Engineer: The chemical problem here is a mixed surface. The target is a largely helical protein whose site offers greasy leucine, isoleucine and valine side chains, but acidic and basic residues sit close beside them, and a proline-containing loop lies at one edge. A binder has to cover the nonpolar parts without burying charge badly. The target is the flagellar protein FlgN from Desulfobulbus sp., possibly one domain of it: MTDVRQTMEDSLALYRQLKCAMDMIERKLPLLDVAATVRATGELERLHERILGMDRKLLQEIRPENVHALEGQMEIRRSLLTEILEQNRTLLPKLKSRLAGYRNELLKIRSGITSMRGYQHKMNPRGGRINTVN
The binder is a nanobody, and this is the starting sequence: QVQLVESGGGLVQAGGSLRLSCAASGLTFPIIFVGWFRQAPGKEREFVAAIYSDGDTKYADSVKGRFTISRDNSKNTQYLQMNSLKPEDTAVYYCAAFVRAPGGGGGLLAYWGQGTQVTVSS

The predicted pose of the binder on its target:
Amino acid sequence: MTDVRQTMEDSLALYRQLKCAMDMIERKLPLLDVAATVRATGELERLHERILGMDRKLLQEIRPENVHALEGQMEIRRSLLTEILEQNRTLLPKLKSRLAGYRNELLKIRSGITSMRGYQHKMNPRGGRINTVN
Amino acid sequence: QVQLVESGGGLVQAGGSLRLSCAASGLTFPIIFVGWFRQAPGKEREFVAAIYSDGDTKYADSVKGRFTISRDNSKNTQYLQMNSLKPEDTAVYYCAAFVRAPGGGGGLLAYWGQGTQVTVSS
Repeated sequence: MTDVRQTMEDSLALYRQLKCAMDMIERKLPLLDVAATVRATGELERLHERILGMDRKLLQEIRPENVHALEGQMEIRRSLLTEILEQNRTLLPKLKSRLAGYRNELLKIRSGITSMRGYQHKMNPRGGRINTVN
Repeated sequence: QVQLVESGGGLVQAGGSLRLSCAASGLTFPIIFVGWFRQAPGKEREFVAAIYSDGDTKYADSVKGRFTISRDNSKNTQYLQMNSLKPEDTAVYYCAAFVRAPGGGGGLLAYWGQGTQVTVSS
């Protein structure tokens, strides 16, 4: 018989990893460039897929006879899931908005190269903010 | 908000019968199984009986043949018929529902009632 307690611990470890990653990403968000934002989103997605796989395994192993031994772990899991879902309501839109902004800037750069906007930026008003990328 | 409310507990003589009911409200997620658990003073909570969403049932060995679980889906209520009660059946009986929460996590959730006391005197 598979040790359902071990499978539950493995599931909890994945939820904790997801929470930790979300906290770190949220804390660093003002400092993330586009590449880092793409990597952060990918990390969250990979953890999500692993969690779904582990939850499917749990569903196969949980039985009425063994679930009472998991009561404490299930309570921790519910609490953690609640925190993750609440954090997702604010963090995921922020990440998606940042990625959408990058796509818009990329499109403007392609169109702006045609209009030579970056060239004009270098010549004066220090609007020398942008640019340039090679 | 999910609520599970047990009823039907009480004091009964050995050999007697009781019928426990558990009414669920606010439960919108698909049920995996619902069931009954019990906890005697100083002991760990133990499984008694369960019924799956497809109607399949399971019983602890100590209650097989004496207890019957059933479910009325139209009332969101499950029942535990307890016959041939023994002093060893004395415990707080908890109903529980185990469900699959929708949404990103696909998680498993458990809800528990407050419990109802069953006391079997010899």
What holds the starting complex together?

Analyst: In the model, three regions of the binder share the work. In CDR1, binder F33 packs against I62, R63 and P64 of the target's loop, and binder I32 packs on target L59. In the framework and CDR2, binder F47, A50 and Y52 gather around target P64, while binder K58 and R45 pair with target E65 and E71. In CDR3, binder F98 packs on target V67 and M74, and binder L108 on target L58 and L59. The poses and the binding outcomes we discuss are all computed predictions; nobody has measured them, so whether any of these designs really binds is unknown.

Engineer: Start with G103T. G103 is in CDR3 and has no steady contact with the target. Does G103T make the binder–target association less stable?

Analyst: No, predicted stability is about the same, so the working design stays as it was. The new threonine only grazes target L52. A small side chain that finds so little to touch probably has little to add.

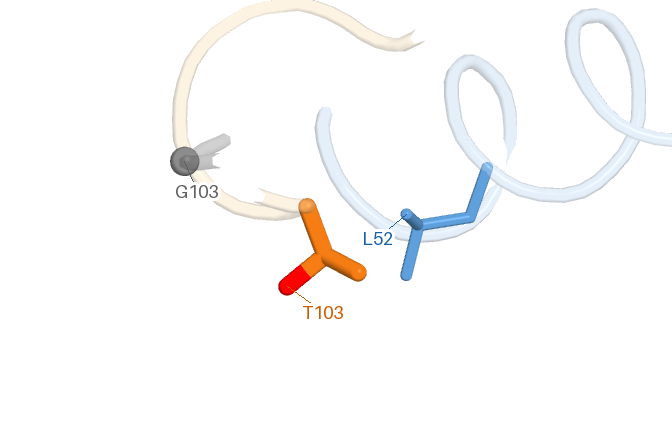
Close-up of G103T, with the old binder laid onto the new pose: old side chain gray, new one orange, target residue L52 blue. Throughout, dashed lines are the polar contacts of just the one model drawn; a bond that most other predictions lack is treated as absent in the text.

Engineer: Next, F33L in CDR1, where the phenylalanine packs on target I62, R63 and P64. Would the F33L variant bind the target weaker than the working design, or stronger?

Analyst: Weaker, most likely, and by a large margin in the predictions. The mutation is dropped. The model no longer settles on a reliable pose, so there are no new contacts to interpret. Leucine is still nonpolar, which suggests that greasiness alone is not enough here and that the size or flat aromatic face of phenylalanine matters against the loop.

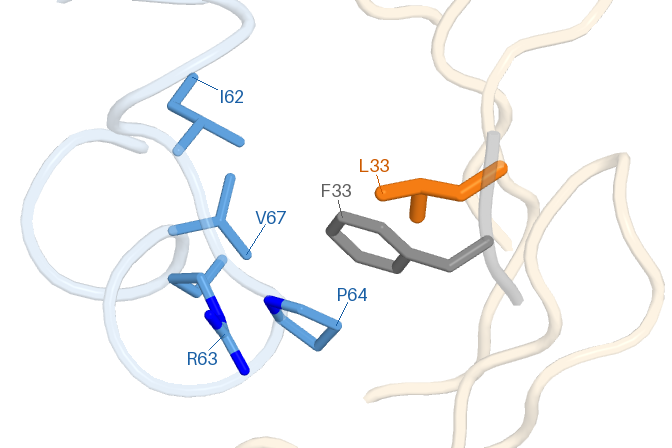
Close-up of F33L, with target residues I62, R63, P64 and V67.

Engineer: Now G107S, further along CDR3, where the glycine lies near target Y15, D55 and R77. Comment on whether G107S favours or disfavours binding to the target.

Analyst: It does neither, according to the prediction, and the working design is unchanged. Glycine made only glancing contact with those target residues, and serine does the same. The added hydroxyl is small and forms no predicted hydrogen bond, which fits the flat result.

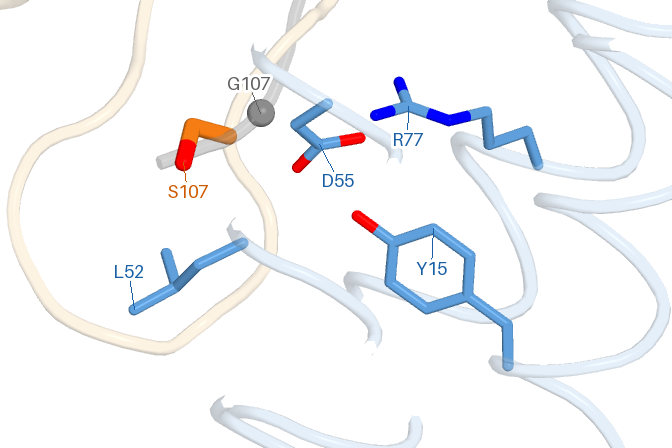
Close-up of G107S, with target residues Y15, L52, D55 and R77.

Engineer: Take F98L in CDR3. The phenylalanine packs on target V67 and M74. What's the binding verdict on F98L?

Analyst: Favorable: much stronger predicted binding. F98L is carried forward. The direct contacts don't explain it, since L98 touches target I62 and M74 only lightly. The gains are at neighbours: binder F37 now also packs on target P64, and binder W112 packs on target V67. One inference is that the smaller leucine leaves room for those framework aromatics.

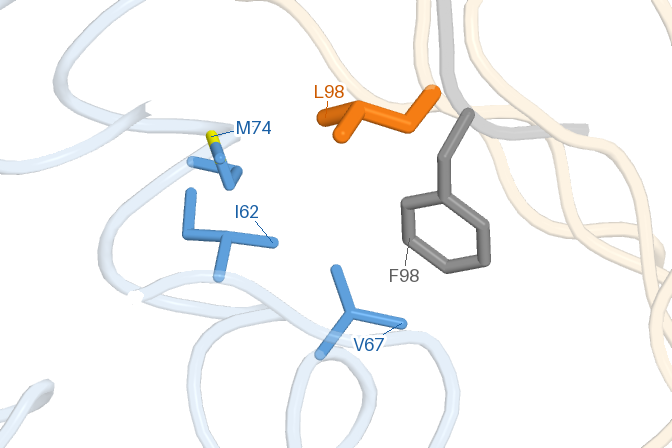
Close-up of F98L, with target residues I62, V67 and M74.

Engineer: On that new working design, the next variant combines R100P/A101F/Y111R, all in CDR3. R100 and A101 lightly touch target L59 and L81, and Y111 packs on target R78. Does R100P/A101F/Y111R weaken the interaction between the binder and the target?

Analyst: Yes, it is predicted to weaken the interaction severely, and the combination is rejected. None of the replaced residues has a dependable pose. Y111R puts a positive charge where the tyrosine had packed on positively charged R78, so repulsion is a plausible contributor. But the mutations came together, and this variant can't divide the blame among them.

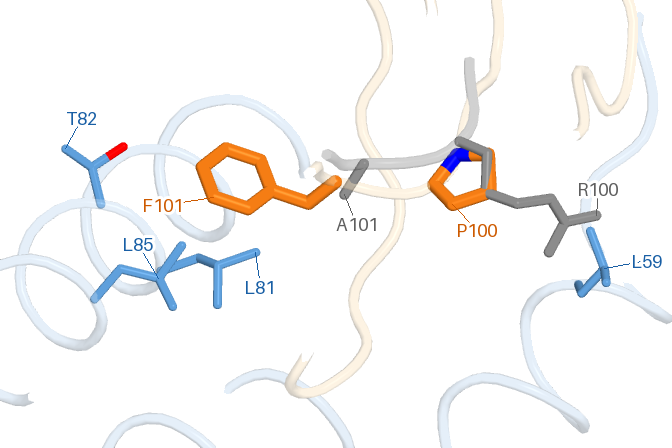
Close-up of R100P and A101F, with target residues L59, L81, T82 and L85.

Engineer: D54S is in CDR2, at a position with no steady target contact. Pick the right word for the D54S variant's binding: stronger or weaker?

Analyst: Neither; it is predicted to be about equal, and the working design stays put. Serine removes a negative charge, but it has no steady contact with the target either. A residue that sits away from the interface probably has little influence on it.

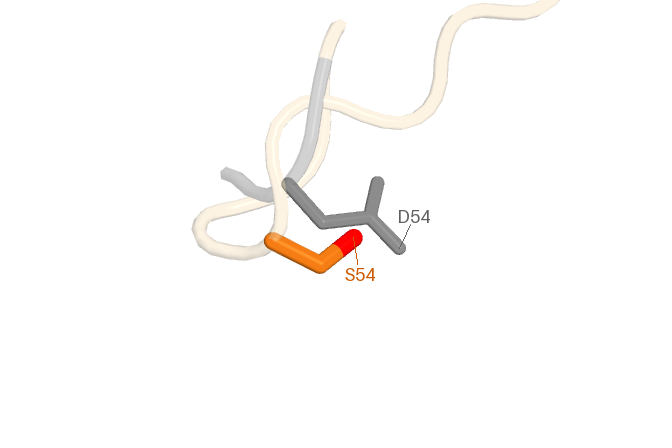
Close-up of D54S, with no target residue close enough to be drawn.

Engineer: Another combination: T28G/P30I in CDR1 with G105F in CDR3. T28 and P30 make no steady target contact, and G105 only brushes target L52. Does T28G/P30I/G105F make the binder–target association less stable?

Analyst: No, the association is predicted to become more stable, and all three mutations are kept. G28 and I30 still don't reach the target steadily. F105 does: it packs on target L18, H48, L81, I84 and L85. Binder L108 also gains a backbone hydrogen bond to target D55, while binder F37 loses its packing on P64. A large nonpolar side chain suits that greasy patch, so F105 is the likeliest contributor, though no variant separates it from the CDR1 changes.

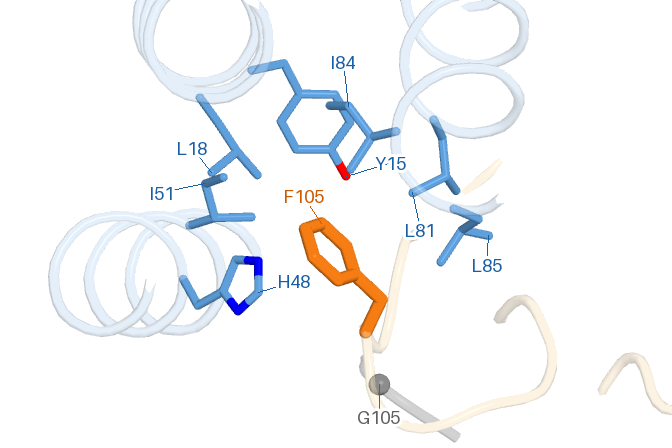
Close-up of G105F, with target residues Y15, L18, H48, I51, L81, I84 and L85.

Engineer: Now L108D in CDR3. The leucine packs on target L58 and L59, and its backbone hydrogen-bonds to target D55 and R77. Would the L108D variant bind the target weaker than the working design, or stronger?

Analyst: Weaker, most likely, so the leucine stays. D108 keeps some packing on target L59 and the backbone bond to R77, but it loses L58 and the backbone bond to D55. Binder I32 also loses its packing on target L59. The likely reason is that a negative charge fits poorly against leucines.

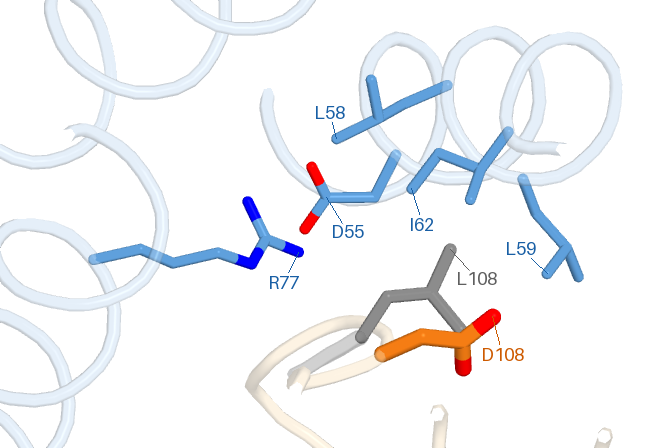
Close-up of L108D, with target residues D55, L58, L59, I62 and R77.

Engineer: One residue along is L109M. L109 packs on target R77, R78 and L81. Comment on whether L109M favours or disfavours binding to the target.

Analyst: It is predicted to disfavour binding, and it is not adopted. Methionine still packs on target R78 and L81 but loses R77, and the backbone of binder L108 loses its bond to target D55. Methionine is also nonpolar, so polarity can't be the cause. Its longer, more flexible chain may simply fit less well beside R77.

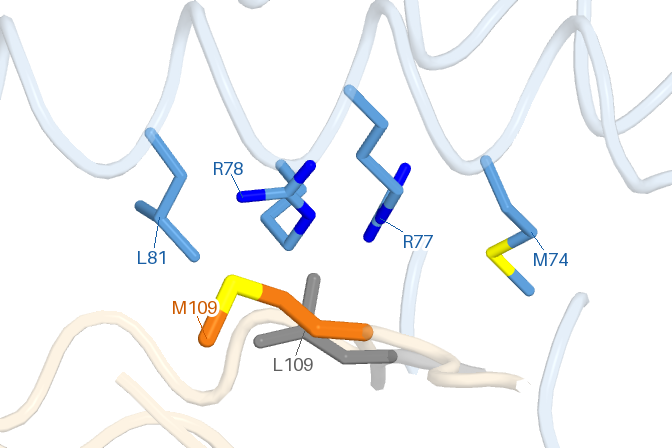
Close-up of L109M, with target residues M74, R77, R78 and L81.

Engineer: Back to position 108, this time with a nonpolar replacement, L108I. What's the binding verdict on L108I?

Analyst: Indifferent: no real change is predicted, and L108 remains. I108 packs on target D55 rather than on L58 and L59, and its backbone still bonds to R77. Set beside L108D, this suggests that the position accepts a change of nonpolar shape more readily than a charge.

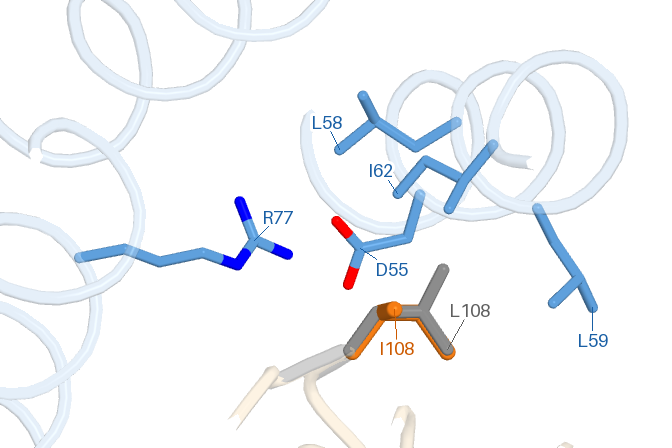
Close-up of L108I, with target residues D55, L58, L59, I62 and R77.

Engineer: G103T again, but now on a working design that carries F98L and T28G/P30I/G105F. G103 still has no steady target contact. Does G103T weaken the interaction between the binder and the target?

Analyst: No, the interaction is predicted to tighten, and G103T joins the working design. T103 now packs on target L85, and the backbone of binder G104 bonds to target H48. In exchange, binder F105 loses its packing on target L81, and L108 its backbone bond to D55. Threonine's small nonpolar part probably suits L85. The same mutation was neutral on the starting design, so its value seems to depend on its surroundings, but which earlier change matters isn't isolated.

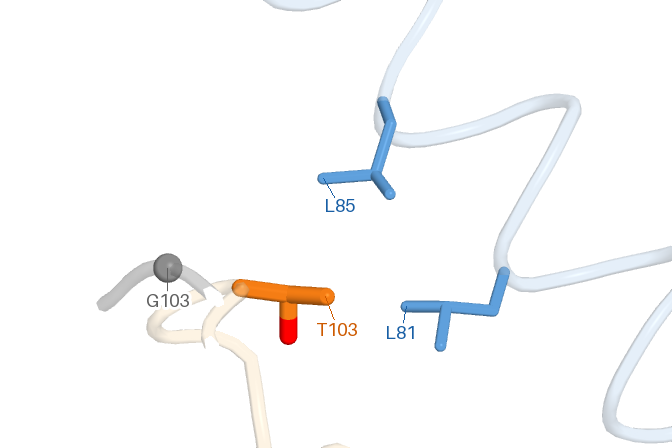
Close-up of G103T in the later working design, with target residues L81 and L85.

Engineer: Next, L109F, an aromatic at the position where methionine was tried. Pick the right word for the L109F variant's binding: stronger or weaker?

Analyst: Weaker, and the predicted drop is large, so L109 stays. F109 packs on target R78 and L81 but loses R77, as methionine did. Losses spread through CDR3: the salt bridge from binder R100 to target D55, the packing of T103 on L85, and the backbone bond from G104 to H48. Binder F105 regains target L81, which evidently doesn't compensate. Phenylalanine is probably too bulky here.

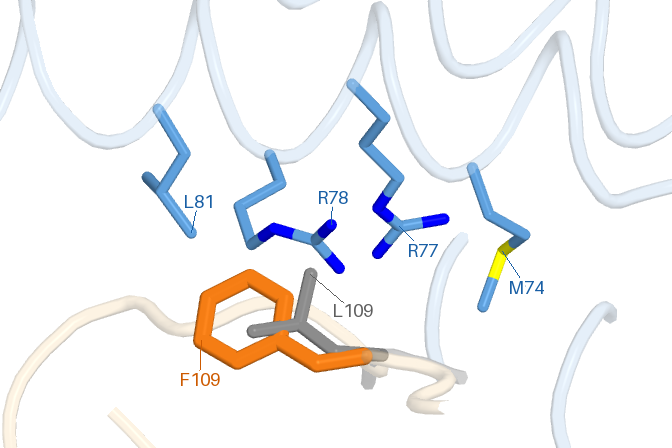
Close-up of L109F, with target residues M74, R77, R78 and L81.

Engineer: A wider combination now: F33W in CDR1, with F105D/L109M in CDR3. F33 packs on the loop and target V67, F105 sits in the greasy patch, and L109 packs on R77, R78 and L81. Does F33W/F105D/L109M make the binder–target association less stable?

Analyst: Yes, the association is predicted to become far less stable, and the combination is discarded. W33 keeps target P64 and V67 but loses I62 and R63. D105 merely grazes L52, and M109 keeps only L81. The R100, T103 and G104 contacts with target D55, L85 and H48 disappear too. A charged aspartate in a nonpolar patch is a plausible cause. L109M was unfavorable alone on an earlier design, but the shares here can't be separated.

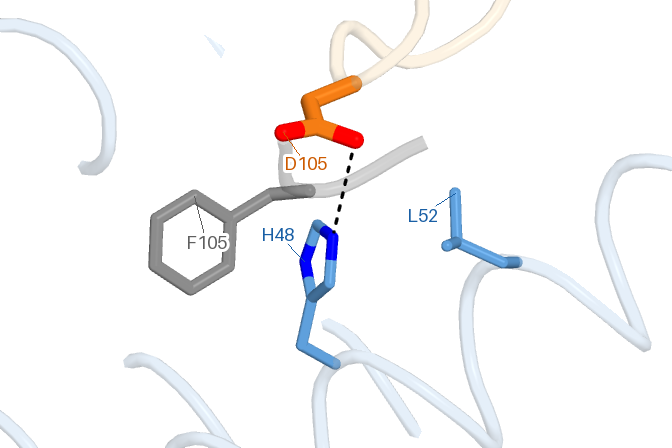
Close-up of F105D, with the old binder laid onto the new pose and target residues H48 and L52.

Engineer: Then F33Q/Y52I/K58R, across CDR1 and CDR2. F33 packs on the loop, Y52 packs on target P64, and K58 forms a salt bridge with target E65 despite lying near R63. Would the F33Q/Y52I/K58R variant bind the target weaker than the working design, or stronger?

Analyst: Weaker, most likely, and by a wide predicted margin; nothing is carried forward. Q33 retains only target P64. I52 still packs on P64, while R58 keeps its positive charge but loses the salt bridge and only skims P64 and E65. Glutamine is polar and lacks an aromatic ring, so it probably replaces F33 poorly. Even so, the variant doesn't isolate any one mutation.

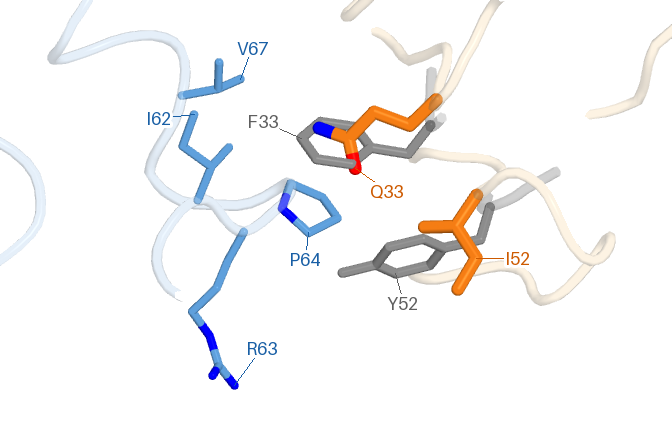
Close-up of F33Q and Y52I, with target residues I62, R63, P64 and V67.

Engineer: F105M tests the greasy patch by itself. F105 packs on target L18, H48, I84, L85 and N88, and its backbone bonds to Y15. Comment on whether F105M favours or disfavours binding to the target.

Analyst: It is predicted to do neither, and F105 stays. M105 keeps the backbone bond to target Y15 and the packing on H48, but not the rest of the packing. The lost contacts would suggest a penalty, and they don't explain its absence. Methionine is also large and nonpolar, so an aromatic ring may not be essential here.

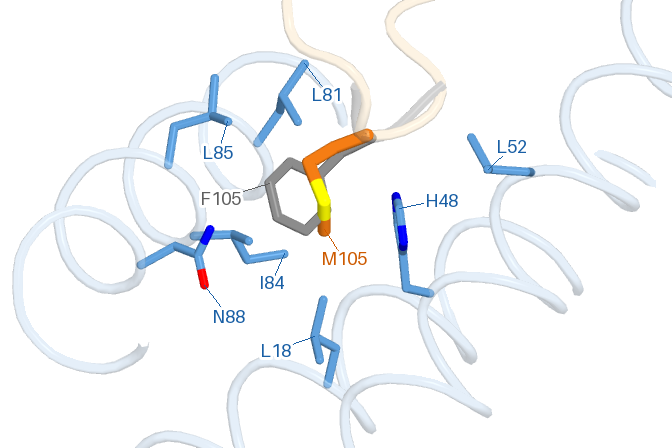
Close-up of F105M, with target residues L18, H48, L52, L81, I84, L85 and N88.

Engineer: L98Y puts an aromatic back at position 98, where the leucine now packs on target I62. What's the binding verdict on L98Y?

Analyst: Unfavorable: much weaker predicted binding, so L98 is retained. Y98 itself looks busy, packing on target V67 and M74 and hydrogen-bonding to E71. Elsewhere, binder F37 loses target V67, R100 loses its salt bridge with D55, and T103 loses L85. As with the original phenylalanine, a bulky ring at 98 probably crowds out better packing by its neighbours.

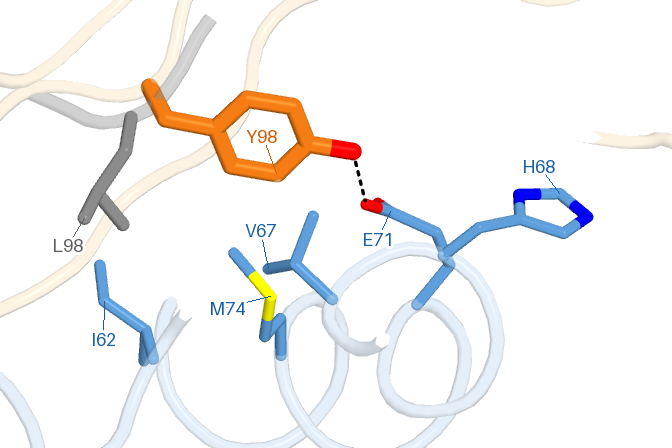
Close-up of L98Y, with target residues I62, V67, H68, E71 and M74.

Engineer: Position 109 once more, with a smaller side chain: L109V. Does L109V weaken the interaction between the binder and the target?

Analyst: No, the interaction is predicted to be essentially unaffected, and the leucine stays. V109 gives up target L81 but still packs on R77 and R78. Methionine and phenylalanine each lost R77, so a compact nonpolar side chain that keeps that contact seems to be what the position needs.

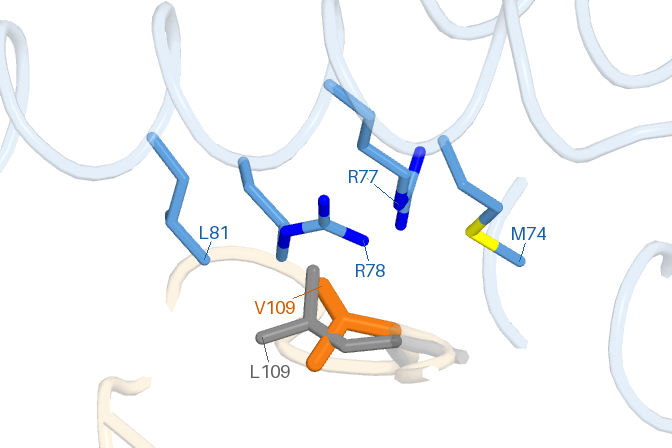
Close-up of L109V, with target residues M74, R77, R78 and L81.

Engineer: And R100H, which replaces the CDR3 arginine that forms a salt bridge with target D55. Pick the right word for the R100H variant's binding: stronger or weaker?

Analyst: Neither; about equal in the predictions, and R100 is left in place. H100 has no steady target contact, so the salt bridge is gone without a visible cost. Histidine carries less positive charge than arginine at neutral pH, and this suggests that the charge pair adds little here.

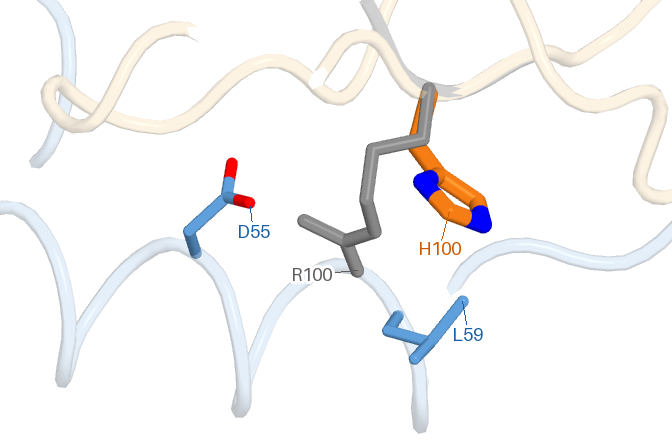
Close-up of R100H, with target residues D55 and L59.

Engineer: Which design stands as the overall best?

Analyst: The one reached when G103T was added to the design already carrying F98L and T28G/P30I/G105F. Its predicted binding is far stronger than the starting design's, and its modelled interface is confident. Its sequence is: QVQLVESGGGLVQAGGSLRLSCAASGLGFIIIFVGWFRQAPGKEREFVAAIYSDGDTKYADSVKGRFTISRDNSKNTQYLQMNSLKPEDTAVYYCAALVRAPTGFGGLLAYWGQGTQVTVSS

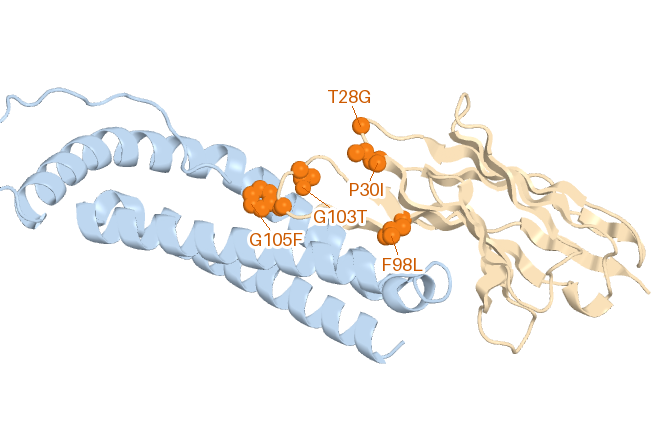
The whole final complex, with the target in pale blue, the binder in pale orange, and the side chains that differ from the start as orange spheres.

Engineer: So what does this target want from a binder?

Analyst: The predictions favor an aromatic anchor at binder position 33, packed against target I62, R63, P64 and V67. Leucine alone was far worse there; tryptophan and glutamine also appeared in poor variants, but only alongside other mutations.

In CDR3, position 98 favors leucine over bulky rings, apparently because its neighbours then pack better. Position 105 favors a large nonpolar side chain near target H48, and phenylalanine and methionine look equivalent. Aspartate there was tried only in a failed combination. Position 108 favors leucine or isoleucine and disfavors a negative charge. Position 109 favors compact leucine or valine that stays against target R77 and R78, not methionine or phenylalanine. Threonine at 103 helps only once the surrounding loop lets it reach target L85.

Charge deserves more caution. Binder R45 and K58 pair with target E71 and E65, but R45 was never changed and K58 only within a combination, so their worth is unsettled. The R100 pair with D55 looks dispensable. D54S and G107S changed little, so those positions offer freedom rather than gain.

What to avoid is charge against the greasy patches, and bulk that displaces neighbours. A new contact is not a gain in itself: Y98 made several and was still predicted to bind much more weakly.